Biochemist: The site on this Pseudomonas N-acetyltransferase domain-containing protein mixes exposed hydrocarbon with charged and polar groups. How does a binder cover the oily parts while satisfying neighbours that would otherwise be in water?

The target sequence is MQTRLVGYHDLDPHQCQQLEKLEVTPEQTQFSGDIYTALNTLLVNPNPNVCGFVLLADERPLGFFLLKRGDCLPHWAQEELAATLHALQIDRREQGKGLGKACLQALPAALSLKWPDITQLMLSVDADNSAAIGLYVGQGWIDTGEAYRGRIGFERRLVLKL

The starting design, an 80-residue minibinder, is MSDAEILRGARRLARRIRRKLRELRRQYNANEGDDGRRANLRTAMPFYQIFQRRLRDLVRDRDFERLPSFIEKSNEHLDQ

Co-folded model of the target and the binder:
């Protein structure tokens, strides 16, 4: 399986239609949202401080996430030269195949091309989302404490220095 | 909910989406010369076209498993 990370706007029309069918489990929707909410964020009120990335596996869009910076940073990530990672989703039919790891491994290089001035990445993750926490920590992200109280429970702030 | 009720809901949703897209196109045409407003409208239209295409596919394929939740979710986005 050959993977590569591309910007959302670099997809061809067929890939866009395939991405629209991306599904996570109902349980995962409570943590990451669904593809429609993520695309709403990207498309309905576009902002140069928000961008979307798609993980292609054998040229099929099977992963998605958003990056935010600047005036789009959440209150818990008001750090100099930081970007935040949001809405990471892997299609439920292709989970357990290392695609989340592939996203995170490719992310620093993609970010460096898009926003070369950014020196750190941050995210919040529900403390009960053990699978996501394990993935991030396994990829070198550091748990830096409580970010805020979320809808499900407390959110942890994780940081990756670049 | 019966298949017939689901399909009636799908037809109502299809009309809502067409109305939304016509409204956005009308706003786009009415804002000639306002590049920022037109750019925002231009990116919003593809978002609602996503619902239009997905609904068409689900109905064509008679996917009654996915249709009810898709209709509910689409209506929520349109209600905003």
């Amino acid at each position: 399986m050959q993977t590569r990370l591309v910007g959302y706007h670099d997809l061809d029309p067929h890939q866009c239609q395939q991405l629209e069918k991306l599904e996570v489990t109902p349980e995962q929707t409570q943590f990451s949202g669904d593809i429609y909410t993520a695309l709403n964020t990207l498309l309905v009120n576009p902002n140069p401080n928000v961008c979307g990335f798609v993980l292609l596996a054998d040229e099929r869009p099977l992963g998605f996430f958003l990056l935010k910076r600047g005036d789009c940073l959440p209150h818990w990530a008001q750090e100099e030269l930081a970007a935040t990672l949001h809405a990471l989703q892997i299609d439920r039919r292709e989970q357990g195949k290392g695609l989340g790891k592939a996203c995170l491994q490719a992310l620093p290089a993609a970010l460096s091309l898009k926003w070369p001035d950014i020196t750190q990445l941050m995210l919040s993750v529900d403390a009960d989302n053990s699978a996501a926490i394990g993935l991030y920590v396994g990829q070198g992200w550091i748990d830096t404490g409580e970010a805020y109280r979320g809808r499900i429970g407390f959110e942890r702030r994780l940081v990756l220095k670049l | 909910m019966s298949d017939a009720e689901i399909l009636r809901g799908a037809r109502r949703l299809a009309r809502r989406i067409r109305r939304k897209l016509r409204e956005l196109r009308r706003q786009y045409n009415a804002n000639e010369g306002d590049d920022g407003r037109r750019a925002n409208l231009r990116t919003a239209m593809p978002f609602y076209q996503i619902f239009q295409r997905r609904l068409r596919d689900l109905v064509r394929d008679r996917d009654f498993e996915r249709l009810p939740s898709f209709i509910e979710k689409s209506n929520e986005h349109l209600d905003q």

Structural biologist: The structures here are predicted, and every verdict on binding is computed from their interfaces rather than measured. The binder presents its second and third helices to a mostly helical surface. There the target offers Tyr36, Leu39, Leu43 and Val44 for packing, along with the carboxylates of Glu20, Glu23 and Asp34. Each mutant is made from, and compared with, the best design so far, the incumbent.

Biochemist: True or false: changing the binder's arginine 66 to glycine alters predicted binding very little.

Structural biologist: False; predicted binding deteriorates sharply. Arg66, in helix 3, forms a salt bridge with target Glu23, although it also lies near the like charge of target Arg93. With glycine, the binder cannot be placed reliably on the target. Losing the bridge and loosening the helix could both contribute. The starting design stays.

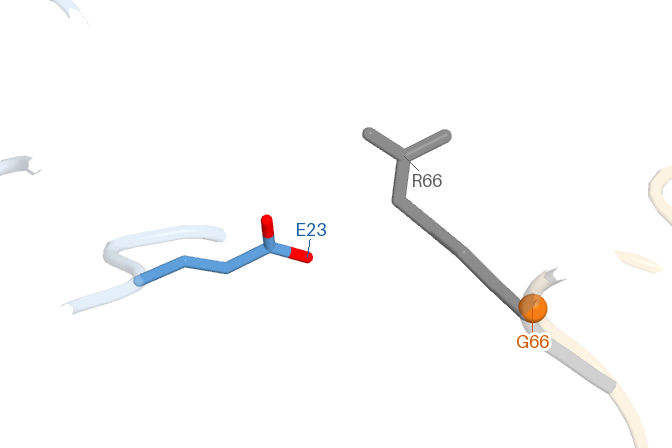
Arginine 66 to glycine, overlaid on the incumbent's pose near target Glu23, with the old side chain gray, the new residue orange and the target's residues blue. Each close-up shows one of several predicted models, with close polar atoms joined by dashes; the text follows the consensus of the predictions, so the two can differ.

Biochemist: Does threonine 43 to serine make the modelled association less stable?

Structural biologist: No, it is predicted to become much more stable, and this mutant is the new incumbent. Either residue, in helix 2, hydrogen-bonds to the backbone of target Leu43 and rests against target Pro46. With serine, the binder's Asn40 also reaches that proline. Removing a methyl while keeping the hydroxyl may let this end of the helix settle closer.

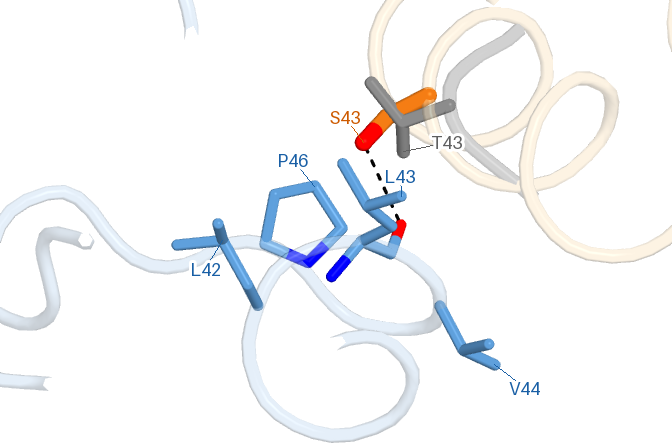
Threonine 43 to serine, with target Leu42, Leu43, Val44 and Pro46.

Biochemist: Say whether tyrosine 48 to asparagine hurts or helps predicted binding.

Structural biologist: It hurts badly in the prediction, so tyrosine stays. Tyr48, in helix 2, only grazes target Val44, yet the mutant has no dependable docked arrangement. So light a contact does not explain the loss; asparagine's poor fit to helices might.

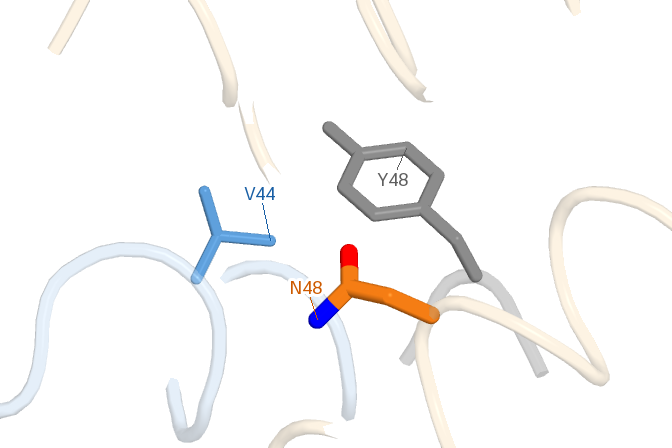
Tyrosine 48 to asparagine, beside target Val44.

Biochemist: True or false: phenylalanine 51 to tyrosine makes little difference to computed binding.

Structural biologist: False; computed binding is far weaker, and the incumbent holds. Both rings lie against target Tyr36 from helix 2. Elsewhere, binder Arg53 leaves target Gln17, while binder His77 loses its hydrogen bond to target Asn40 and touches target Thr37. The added hydroxyl may be too bulky or polar for this spot, shifting the surrounding interface.

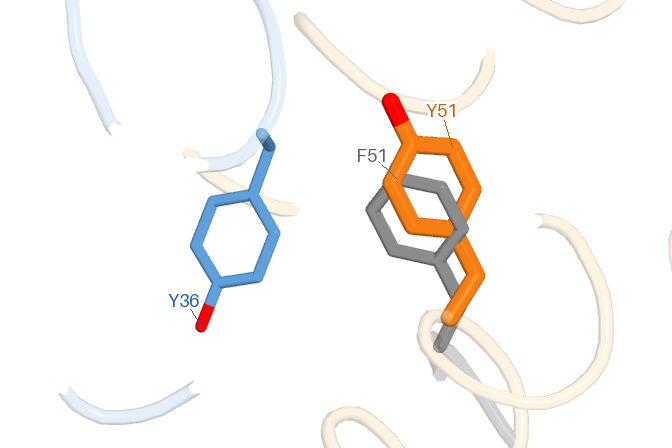
Phenylalanine 51 to tyrosine, beside target Tyr36.

Biochemist: Is serine 69 to tyrosine expected to destabilize the complex?

Structural biologist: No, the modelled complex becomes more stable, and the change is carried forward. Ser69, in helix 3, makes no consistent contact with the target. Tyrosine reaches far enough to hydrogen-bond to target Asp34, and binder Lys73 gains a hydrogen bond to target Thr37. The helix may sit better as a whole, though this does not establish that either bond is needed.

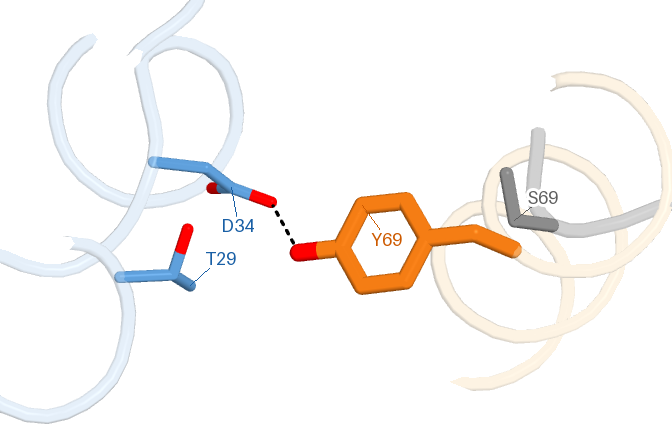
Serine 69 to tyrosine, with target Thr29 and Asp34.

Biochemist: Does isoleucine 50 to tyrosine help or hurt?

Structural biologist: It greatly hurts predicted binding and is dropped. Ile50, in helix 2, fits against target Glu20 and Tyr36, whereas the mutant's placement is uncertain. A long, rigid ring probably overfills a space suited to a compact aliphatic group.

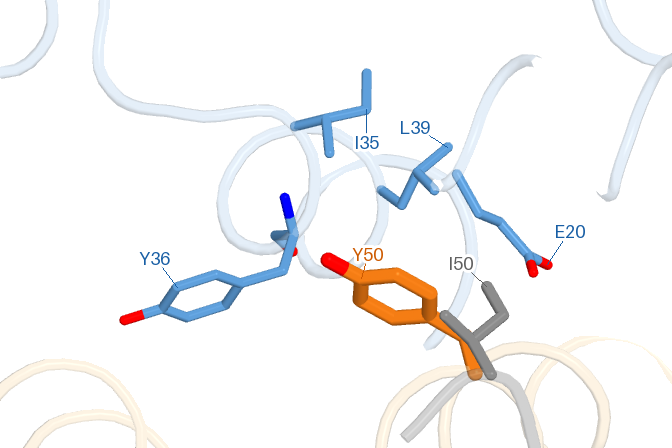
Isoleucine 50 to tyrosine, among target Glu20, Ile35, Tyr36 and Leu39.

Biochemist: True or false: changing the binder's proline 46 to glutamine leaves predicted binding much as it is.

Structural biologist: False; predicted binding improves, giving a new incumbent. The proline, in helix 2, has no lasting partner on the target. Glutamine hydrogen-bonds to target Tyr8 and lies along target Leu43, although binder His77 loses a contact with target Tyr36. The gain plausibly comes from those new interactions, from restoring the backbone NH that proline lacks, or both.

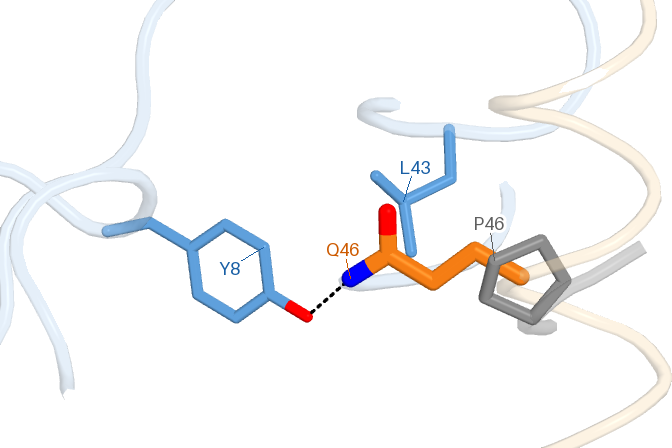
Proline 46 to glutamine in the binder, with target Tyr8 and Leu43.

Biochemist: Does arginine 53 to glutamate make the modelled association less stable?

Structural biologist: Yes, far less stable in the prediction, so arginine remains. From helix 2, Arg53 leans on target Gln17 and forms a salt bridge with target Glu20. The mutant finds no convincing bound position, presumably because it would set one carboxylate against another.

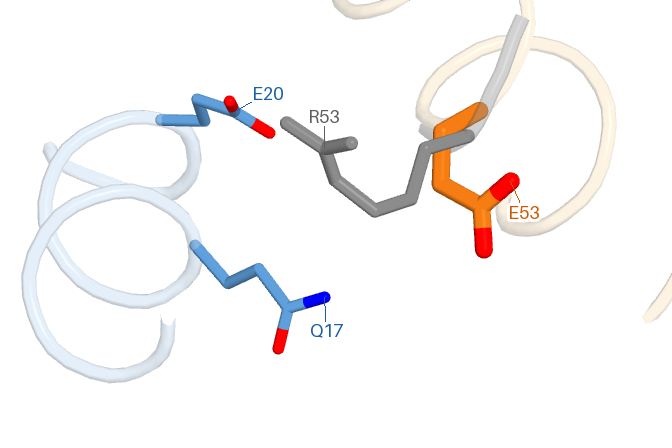
Arginine 53 to glutamate, with target Gln17 and Glu20.

Biochemist: Say whether phenylalanine 70 to tryptophan hurts or helps.

Structural biologist: It hurts computed binding and is not kept. Either ring, projecting from helix 3, meets target Tyr36, so the contacts do not account for the difference. The larger indole may simply fit less comfortably.

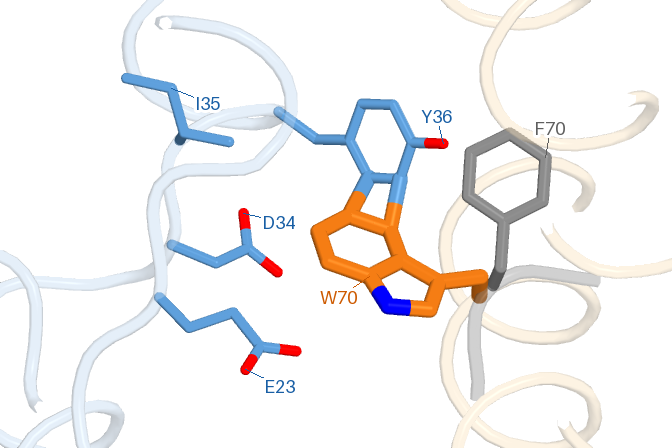
Phenylalanine 70 to tryptophan, with target Glu23, Asp34, Ile35 and Tyr36.

Biochemist: True or false: arginine 54 to aspartate has little effect on predicted binding.

Structural biologist: False; predicted binding falls steeply, and the incumbent stands. At this stage Arg54, in helix 2, touches target Lys21 and hydrogen-bonds to target Tyr36. With aspartate, no trustworthy complex emerges. It is probably too short to replace those contacts, and it brings negative charge toward an already acidic region.

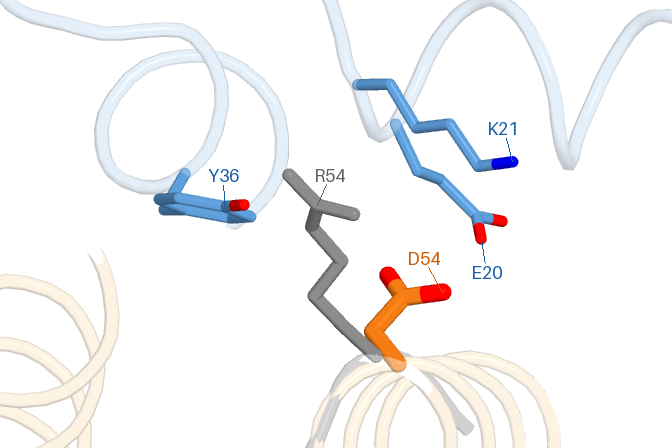
Arginine 54 to aspartate, overlaid on the incumbent's pose, with target Glu20, Lys21 and Tyr36.

Biochemist: Does arginine 53 to tyrosine loosen the modelled association?

Structural biologist: Yes, it is predicted to be much less stable, and the change is discarded. Tyrosine keeps neither the salt bridge to target Glu20 nor the contact with target Gln17, and finds no steady substitute. Farther along the helix, binder Ala44 loses its backbone-to-backbone hydrogen bond with target Leu43 and its packing against target Val44. A positive charge here may help seat the whole helix.

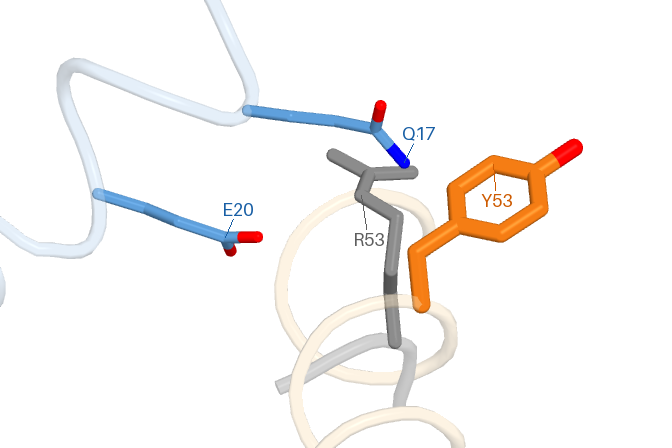
Arginine 53 to tyrosine, with target Gln17 and Glu20.

Biochemist: And phenylalanine 70 to alanine: help or harm?

Structural biologist: Harm; predicted binding weakens, so Phe70 stays. Alanine gives up the ring's contact with target Tyr36, and new packing between binder Arg54 and that tyrosine apparently fails to compensate. Taken with tryptophan, this suggests a space sized for phenylalanine.

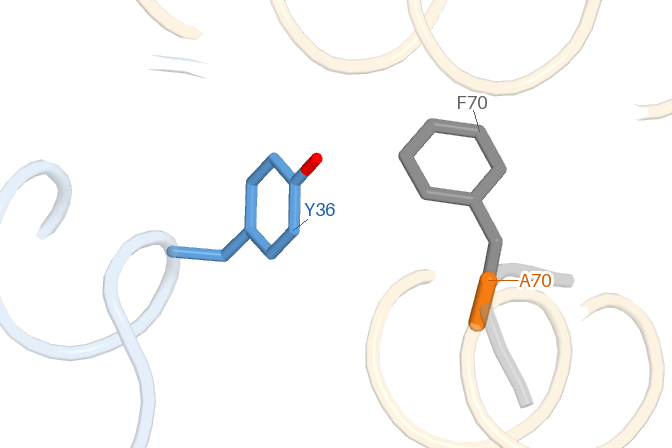
Phenylalanine 70 to alanine, beside target Tyr36.

Biochemist: True or false: phenylalanine 51 to leucine scarcely alters computed binding.

Structural biologist: False; computed binding improves, and this mutant becomes the incumbent. Leucine keeps the contact with target Tyr36, and the binder's Phe47 and Ile50 now gain contacts with that ring too. Binder Tyr48 also settles against target Val44. A smaller hydrophobic residue seems to let its neighbours close in, which would also fit the poor showing of the larger tyrosine.

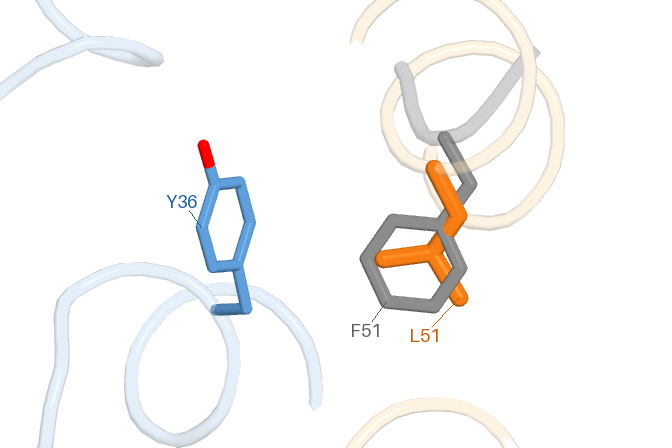
Phenylalanine 51 to leucine, beside target Tyr36.

Biochemist: Does tyrosine 69 to threonine make the predicted complex less stable?

Structural biologist: No, predicted stability is about the same, and the incumbent keeps Tyr69. Threonine loses the hydrogen bond to target Asp34 and has no regular target contact, so that bond appears dispensable. The contacts leave unexplained why tyrosine beats serine while threonine matches tyrosine.

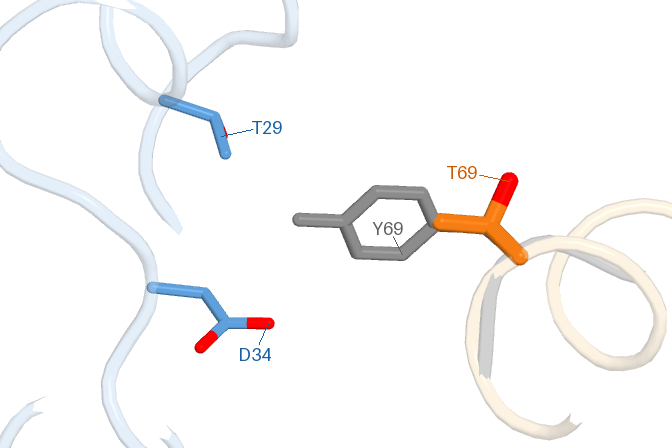
Tyrosine 69 to threonine, with target Thr29 and Asp34.

Biochemist: Say whether changing the binder's asparagine 40 to proline hurts or helps.

Structural biologist: Neither; predicted binding is similar, and asparagine is retained. Both residues rest against Pro46 in a target loop. This position lies early in helix 2, where proline is generally easier to accommodate, and the contact seems not to need an amide.

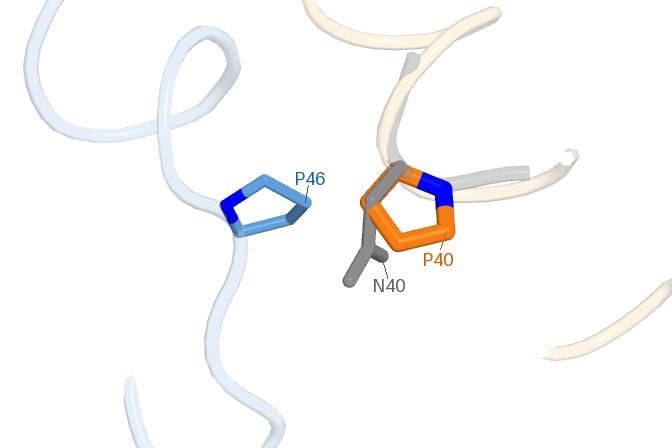
Asparagine 40 to proline in the binder, beside target Pro46.

Biochemist: True or false: arginine 53 to lysine changes predicted binding very little.

Structural biologist: True; the predictions are about level, so Arg53 stays. Arginine pairs with target Glu20, whereas lysine lies against target Gln17 without that salt bridge. Since glutamate and tyrosine both fare much worse, positive charge near this acidic patch probably matters more than one particular bridge.

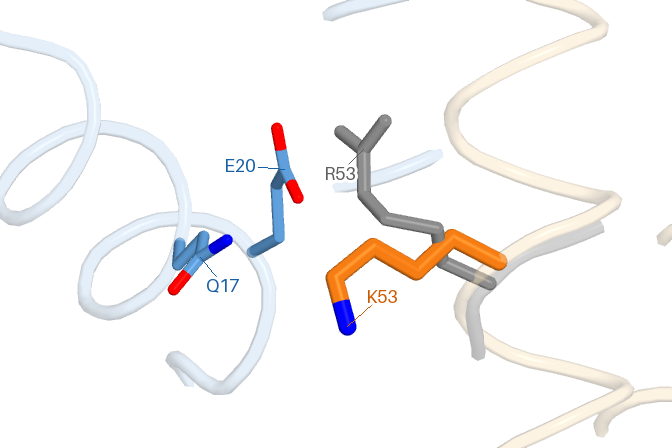
Arginine 53 to lysine, with target Gln17 and Glu20.

Biochemist: Does histidine 77 to phenylalanine destabilize the modelled association?

Structural biologist: No, modelled stability hardly moves, and the incumbent is unchanged. His77, in helix 3, touches target Thr37 and Asn40 and hydrogen-bonds to the latter. Phenylalanine keeps the packing, loses the bond and adds a contact with target Tyr36. Meanwhile binder Tyr69 gains packing against target Asp34, but binder Phe47 and Tyr48 part from target Tyr36 and Val44, respectively. The gains and losses may cancel.

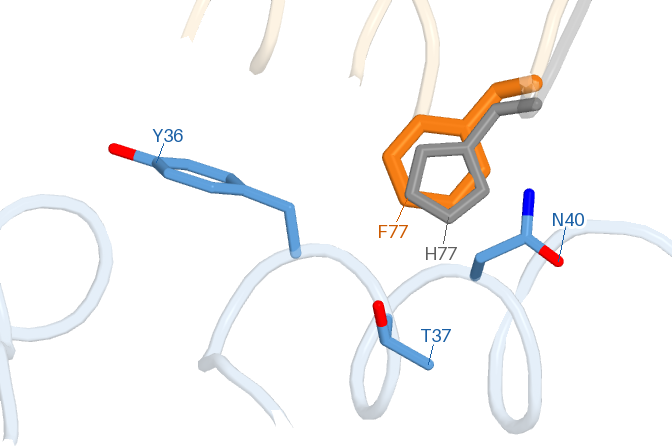
Histidine 77 to phenylalanine, with target Tyr36, Thr37 and Asn40.

Biochemist: Which design comes out best overall?

Structural biologist: The one combining threonine 43 to serine, proline 46 to glutamine, phenylalanine 51 to leucine and serine 69 to tyrosine. Its predicted binding is far better than the starting design's, and its interface is modelled with confidence.

Its sequence is MSDAEILRGARRLARRIRRKLRELRRQYNANEGDDGRRANLRSAMQFYQILQRRLRDLVRDRDFERLPYFIEKSNEHLDQ

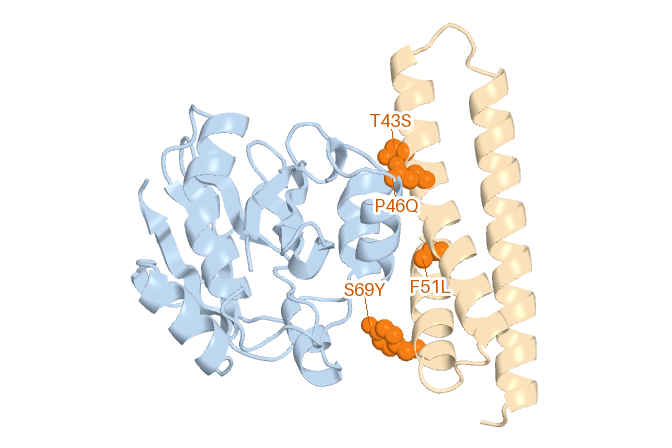
The whole final complex, with the target pale blue, the binder pale orange and the side chains that differ from the start as orange spheres.

Biochemist: So what does this target want from a binder?

Structural biologist: The predictions favor closely fitted hydrophobic side chains around target Tyr36, supplied by the binder's Phe47, Ile50, Leu51 and Phe70. Phe47 also spans target Leu39, Asn40, Leu43 and Val44, though no mutant tests it. Near target Leu43, they favor a small hydroxyl residue at binder position 43 and a glutamine at 46 that reaches target Tyr8. Toward target Glu20 and Glu23, they favor positive charge on the binder: arginine or lysine at 53, Arg66, and Arg54, which also hydrogen-bonds to target Tyr36. Binder positions 40, 69 and 77 allow some latitude, accepting proline, threonine and phenylalanine, respectively.

On the same evidence, a binder should avoid tyrosine at 50, 51 or 53, acidic residues at 53 or 54, and either tryptophan or alanine at 70. The predictions also weigh heavily against asparagine at 48 and glycine at 66, both poor helix formers placed in the helices that carry the interface.